Biochemist: The target is a SpoIIAA-like protein from Marinilabilia: MSVLHDQVGFLPATKECLASVDFNWRSGAVVGTFKGKVTVDDILSFWDDLMRGGDLPAETKGVLLDFSNAKLSFKASAYLRIVDYFVENISFVRRFKIGVVANTPHNIVVLMLIARENYMYELRPFTTKRACLVWIKG

The starting minibinder is: NEEEELKELLRRLFRQANKWIRAQKRQARDDDDSSTETAVERAQQRIERFLDELIRLAPDLAEDDFDDDDDDD

Structural biologist: Every structure and binding outcome here is computed, not measured.

Biochemist: What does Trp20Phe + Leu51Phe + Asp60Asn do?

Structural biologist: It scores far below the starting design, our template, and has no reliable pose. In the template, Trp20 on the first helix lies against the target's Ile108, Met112, Pro125, Phe126 and Thr127. A smaller ring may underfill that patch, though the accompanying changes prevent assigning blame.

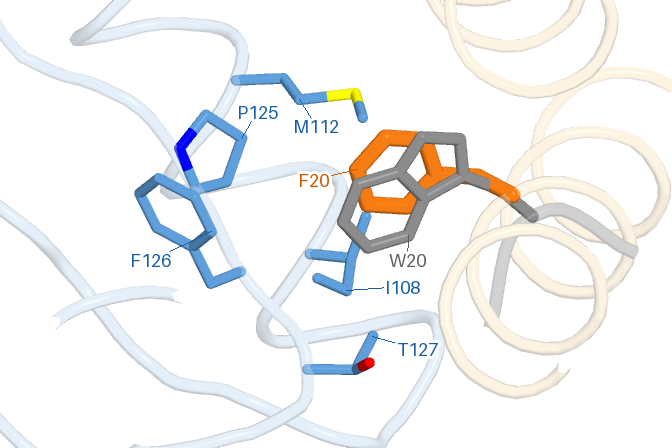
Trp20Phe near target Ile108, Met112 and Phe126, with the old side chain gray, the new one orange and target residues blue. Each close-up shows one of several predicted models, with close polar atoms joined by dashes; only those that persist from model to model count as bonds in the text.

Biochemist: And Ile21Val + Ala62Glu + Glu63Gly?

Structural biologist: Far below the template, with no dependable placement. Binder Ile21 normally meets the target's Asn103, Thr104, Pro105 and Ile108, while loop residues 62 and 63 only graze the target. Valine is one carbon shorter and might leave a gap.

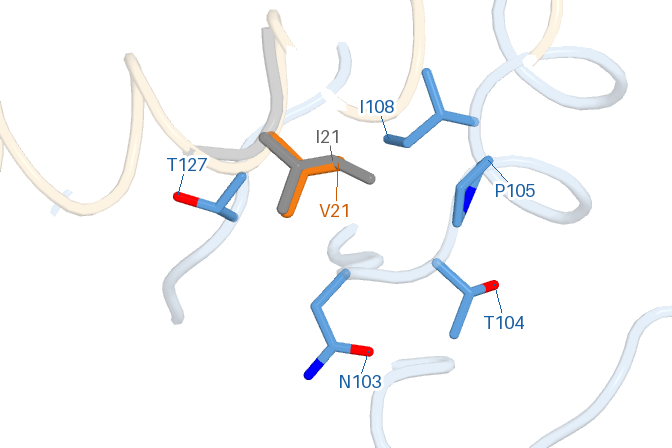
Ile21Val beside target Asn103, Thr104, Pro105 and Ile108.

Biochemist: How does Trp20His + Gln44Leu + Asp72Gln fare?

Structural biologist: This variant scores far below, and its pose is uncertain. Binder Gln44 and Asp72 had little or no contact, so I suspect histidine, which is smaller and more polar than tryptophan, suits the largely nonpolar patch poorly.

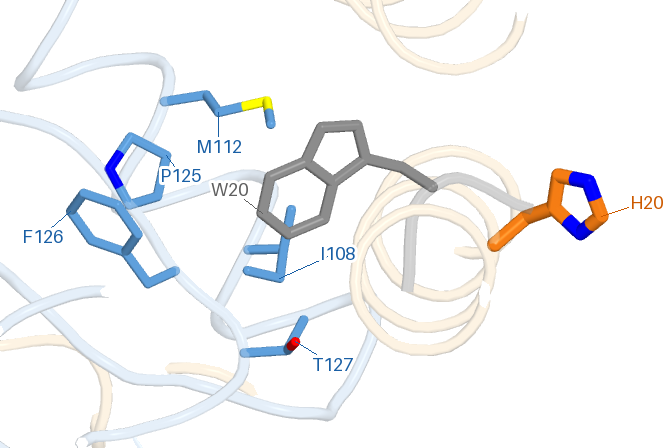
Trp20His, with the variant laid onto the template's pose, near target Ile108, Met112 and Phe126.

Biochemist: What about Phe14Ala + Ile21Tyr + Ile47Leu?

Structural biologist: It falls far below the template and finds no convincing pose. Alanine removes the ring resting on target Pro105 and Val109, tyrosine may crowd the space Ile21 filled, and leucine reshapes the side chain facing target Met112. Any could contribute.

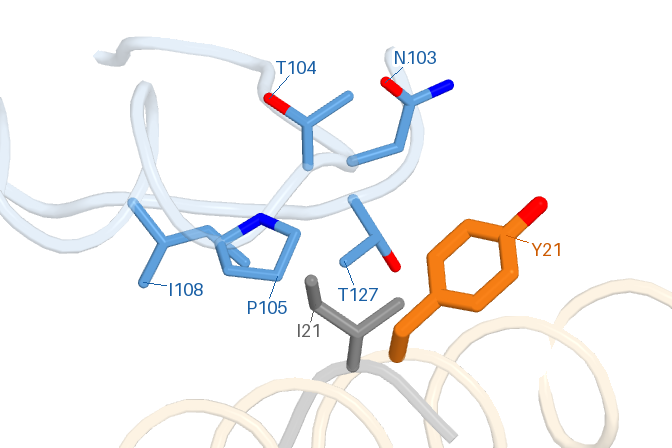
Ile21Tyr beside target Asn103, Thr104, Pro105 and Ile108.

Biochemist: And Asn18Asp + Ala28Gln + Asp67Tyr?

Structural biologist: It scores about level, so the template stays. Binder residue 18 still touches target Pro105, Gln28 settles against target Thr128, and Tyr67 loses the aspartate's faint contact with target Phe74 and Lys75. These positions seem fairly tolerant.

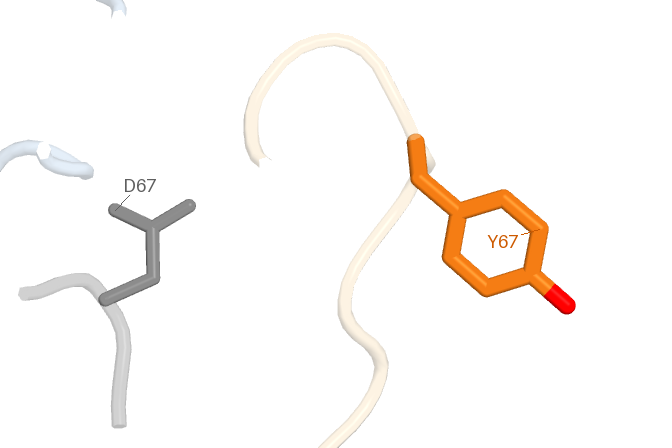
Asp67Tyr, with the old binder laid onto the new pose and no target residue close enough to draw.

Biochemist: What happens with Ile21Val + Ala62Leu + Asp73Met?

Structural biologist: The score is far below the template's, without a trustworthy pose. Binder residues 62 and 73 were marginal contacts. Valine at 21 recurs with different companions, strengthening the suspicion that isoleucine's full shape matters.

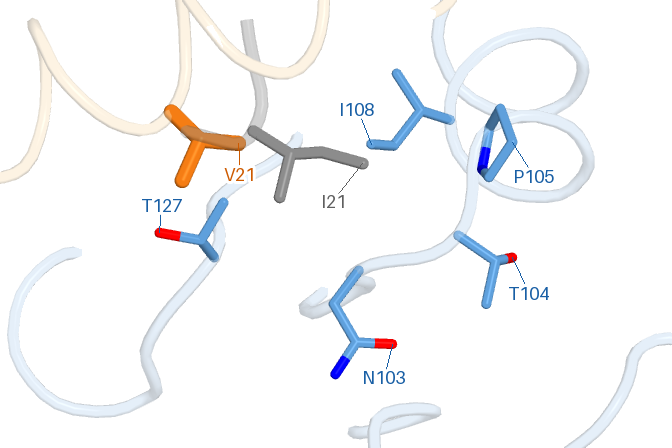
Ile21Val near target Pro105, Ile108 and Thr127.

Biochemist: How about Leu51Phe + Asp64Val?

Structural biologist: This pair scores above the template and replaces it. On the second helix, Phe51 keeps leucine's contacts with target Met112, Leu113 and Arg116 and also reaches Val109. In the loop, Val64 gives up a salt bridge to target Lys75 but lies against Ala76, their backbones hydrogen bonding. Binder Leu61 gains target Ala76 and Tyr79, while binder Glu48 loses its backbone hydrogen bond to Arg116. Broader nonpolar packing plausibly outweighs the losses.

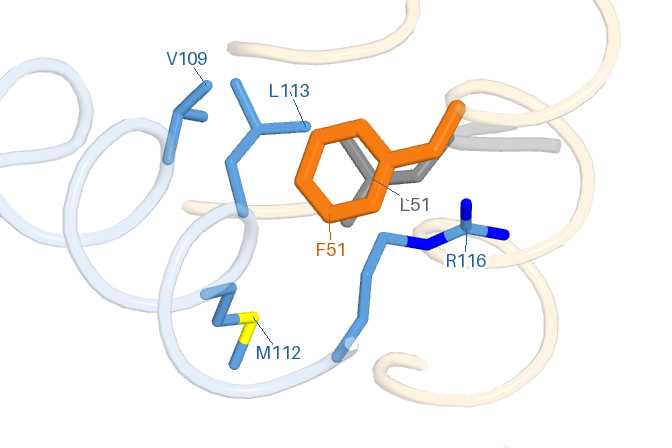
Leu51Phe among target Val109, Met112, Leu113 and Arg116.

Biochemist: And Asp31Pro + Asp32Gly + Ala62Glu?

Structural biologist: It comes out above, and all three changes carry forward. The contacts don't explain why: binder loop residues 31 and 32 have no stable target partner before or after, and 62 still just brushes target Ser77.

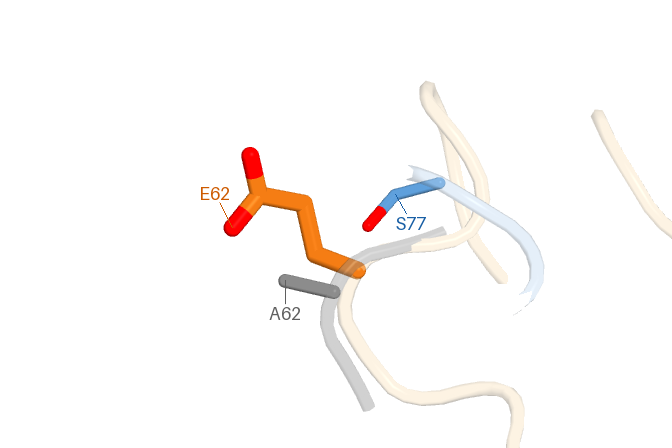
Ala62Glu beside target Ser77.

Biochemist: What does Leu13Pro + Ile21Thr + Leu61Val give?

Structural biologist: A score far below the template, and no reliable pose. Proline may disrupt the first helix where Leu13 met target Val109. Threonine makes position 21 smaller and more polar, and valine shortens the loop side chain that reached target Ala76, Ser77, Tyr79 and Leu113.

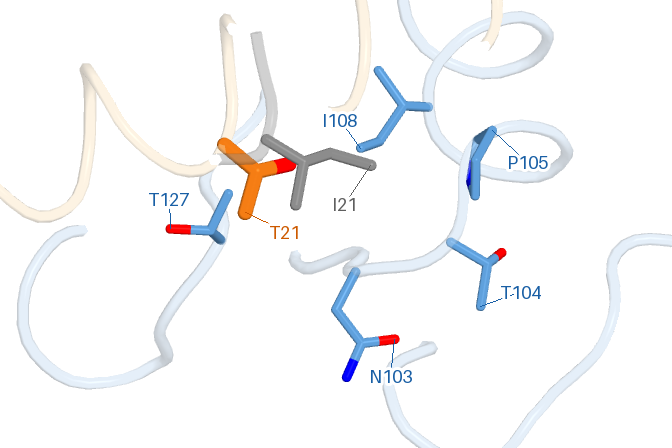
Ile21Thr beside target Asn103, Pro105, Ile108 and Thr127.

Biochemist: And Trp20Val + Gln24Ser?

Structural biologist: Far below, with the binder's placement unresolved. Both side chains shrink, and both touched target Thr127. Valine probably cannot span the surface that tryptophan covered from target Ile108 to Phe126.

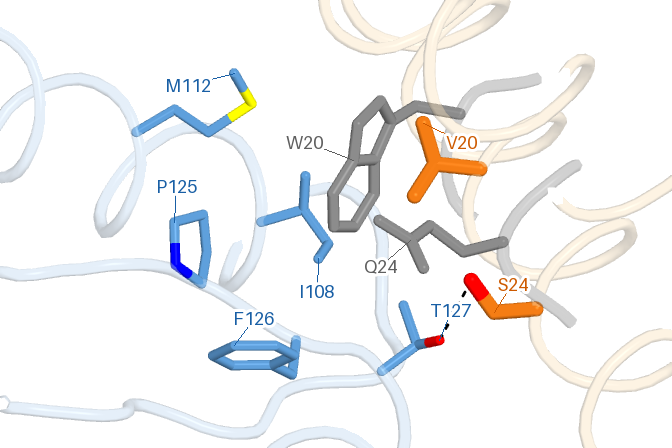
Trp20Val and Gln24Ser near target Ile108, Met112, Phe126 and Thr127.

Biochemist: How does Lys25Val + Asp60Asn + Leu61Val do?

Structural biologist: It scores far below the template. Binder Val61 keeps target Ala76 but loses Ser77, Tyr79 and Leu113, and binder residues 25 and 60 lose their light contacts. Binder Ala17 gains target Ile108, and Val64 makes its backbone bond to Ala76, but the shorter reach at 61 likely costs more.

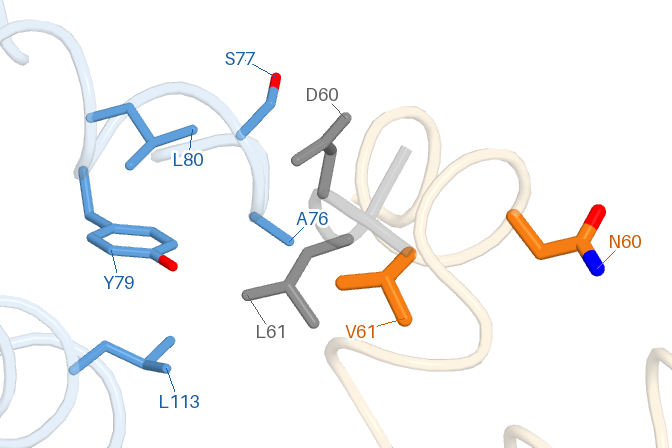
Leu61Val and Asp60Asn near target Ala76, Ser77, Tyr79 and Leu113.

Biochemist: What about Leu9Thr + Gln24Asp?

Structural biologist: That scores above and becomes the template. Binder Gln24 simply rested on target Thr127, whereas Asp24 also hydrogen bonds to its side chain and backbone. A short carboxylate suits those donors, making it the likelier contributor, since binder residue 9 has no lasting contact either way. Binder Lys25 also settles onto Thr127, and Val64's backbone bond to Ala76 is present.

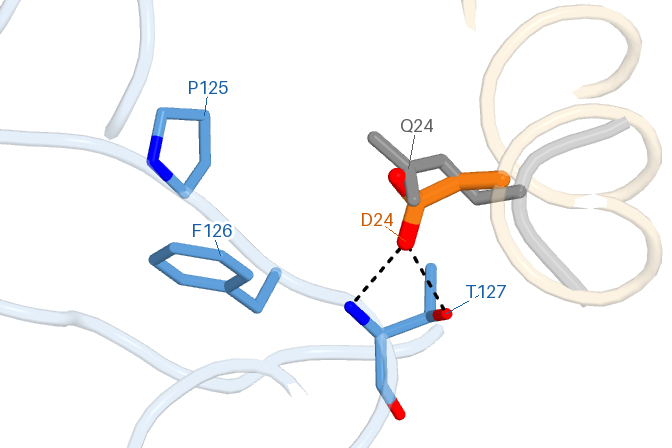
Gln24Asp beside target Pro125, Phe126 and Thr127.

Biochemist: And Phe14Met + Glu48Asn + Glu63Gly?

Structural biologist: Above the template, so this variant takes over. Flexible Met14 retains target Pro105 and Val109 and adds His106. Asn48 trades glutamate's salt bridge with target Arg116 for a backbone hydrogen bond, and binder residue 63 stays out of steady contact. Methionine may fit better, but its share isn't isolated.

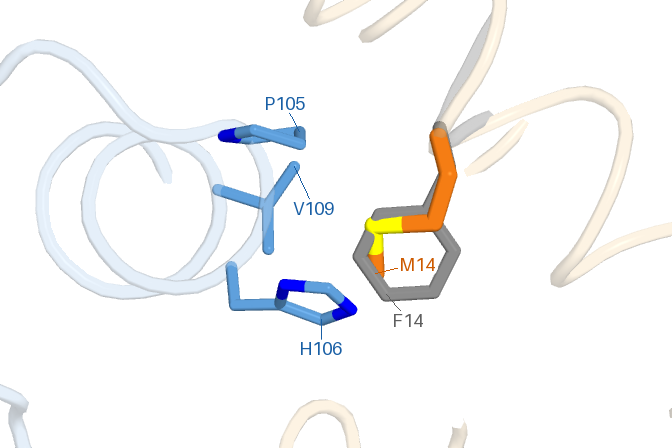
Phe14Met against target Pro105, His106 and Val109.

Biochemist: What comes of Trp20Leu + Val64Met?

Structural biologist: It lands far below, lacking a dependable pose. Leucine is nonpolar but has none of tryptophan's broad, flat face, so hydrophobicity alone may be insufficient at 20. Methionine could also disturb the loop's fit against target Ala76.

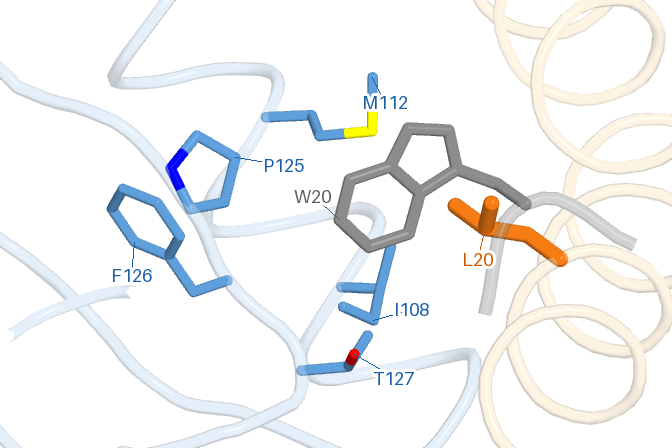
Trp20Leu near target Ile108, Met112, Pro125 and Phe126.

Biochemist: And Ala17Leu + Ile21Gln + Phe66Tyr?

Structural biologist: The variant scores far below the template, and the pose shifts. Leu17 adds target Ile108, while Gln21 hydrogen bonds to target Asn103's backbone but leaves Thr104 and Pro105. Tyr66 loses target Ala76, Val110, Leu113 and the backbone bond to His106. Binder Leu13 and Met14 slip off Val109, and Asn18 off Pro105. New contacts to target Arg124 and Val134 apparently cannot compensate.

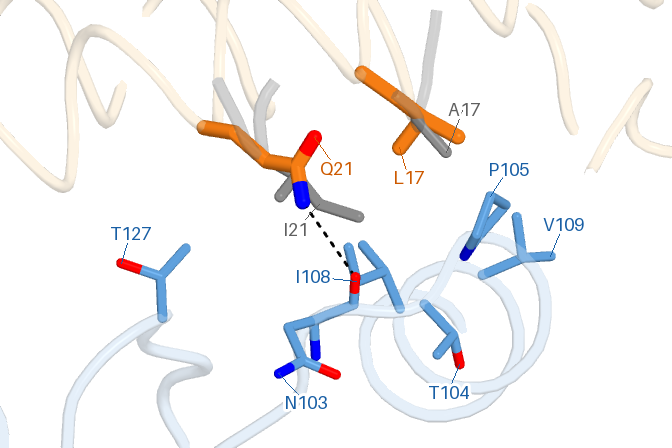
Ile21Gln and Ala17Leu near target Asn103, Pro105, Ile108 and Val109.

Biochemist: How about Trp20Glu + Asp67Phe?

Structural biologist: Far below, and no pose is convincing. Glutamate brings a charge to tryptophan's largely nonpolar patch, while phenylalanine cannot keep binder Asp67's salt bridge with target Lys71. Both could hurt.

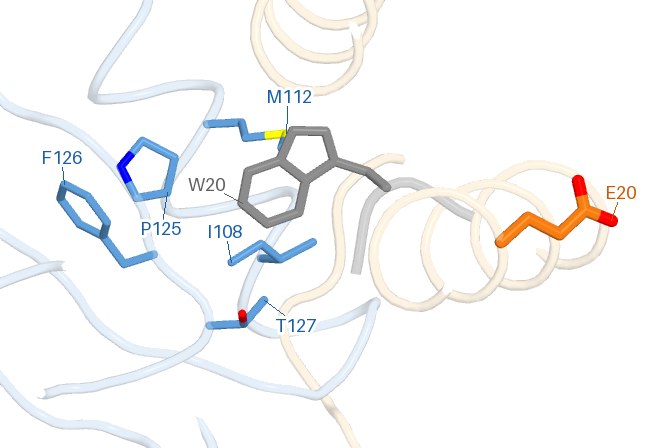
Trp20Glu, with the variant laid onto the template's pose, near target Ile108, Met112 and Phe126.

Biochemist: What does Ala28Val + Gln44Pro + Asp69Phe do?

Structural biologist: It scores far below the template. Binder residue 28 still skims target Thr128, and 69 loses a faint touch on target His106. Pro44 loses glutamine's packing on target Met112, and binder Asn48's bond to Arg116 disappears, suggesting that proline distorts the second helix.

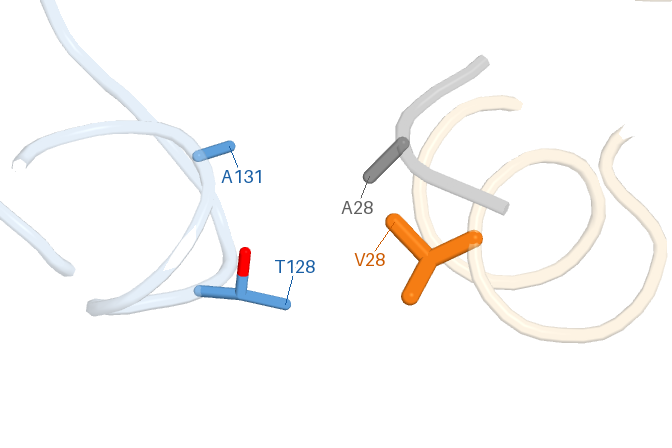
Ala28Val beside target Thr128 and Ala131.

Biochemist: And Asn18Tyr + Glu62Pro + Phe66Leu?

Structural biologist: Its score is far below the template's. Binder residues 18 and 62 keep their contacts, but Leu66 holds only target Ala76, losing Val109, Val110, Leu113 and the backbone bond to His106. Binder Trp20 also loses target Phe126, and Leu61 loses Leu113. The phenyl ring probably helps seat the whole loop.

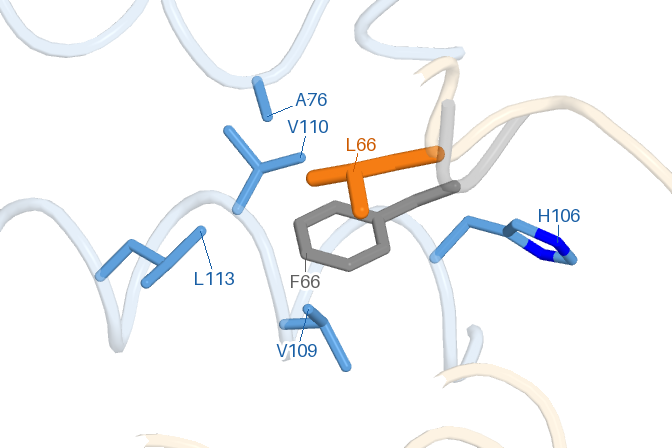
Phe66Leu near target Ala76, His106, Val109, Val110 and Leu113.

Biochemist: Which design is best overall?

Structural biologist: The template completed by Phe14Met + Glu48Asn + Glu63Gly. It scores far above the start, with a confidently predicted interface.

Its sequence is: NEEEELKETLRRLMRQANKWIRADKRQARDPGDSSTETAVERAQQRINRFFDELIRLAPDLEGVDFDDDDDDD

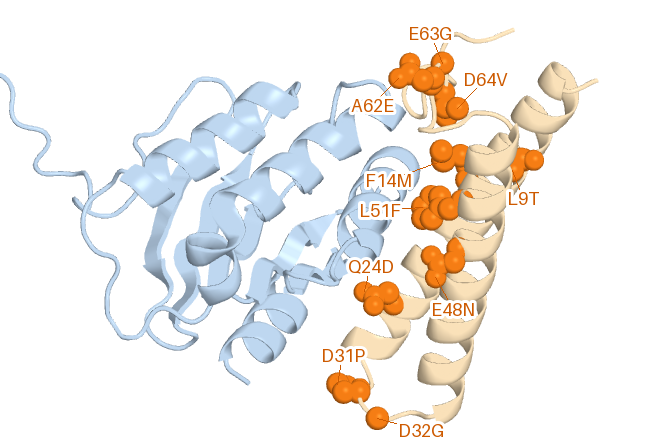
The final complex, with the target pale blue, the binder pale orange and side chains that differ from the start as orange spheres.

Biochemist: So what does this target want from a binder?

Structural biologist: The predictions favor broad nonpolar coverage of the target helix from Pro105 to Leu113. On the binder's first helix, that means a large aromatic Trp20, a branched Ile21 and a flexible Met14. The second helix supplies Phe51, and the loop brings Leu61, Val64 and Phe66 around target Ala76. At the edges, the favored design pairs Asp24 with target Thr127, Asp52 and Asn48's backbone with Arg116, and Asp67 with Lys71.

Since changes came in groups, individual preferences remain inferences. Still, the predictions argue against replacing Trp20, Ile21 or Phe66, shortening Leu61, or putting proline inside either helix.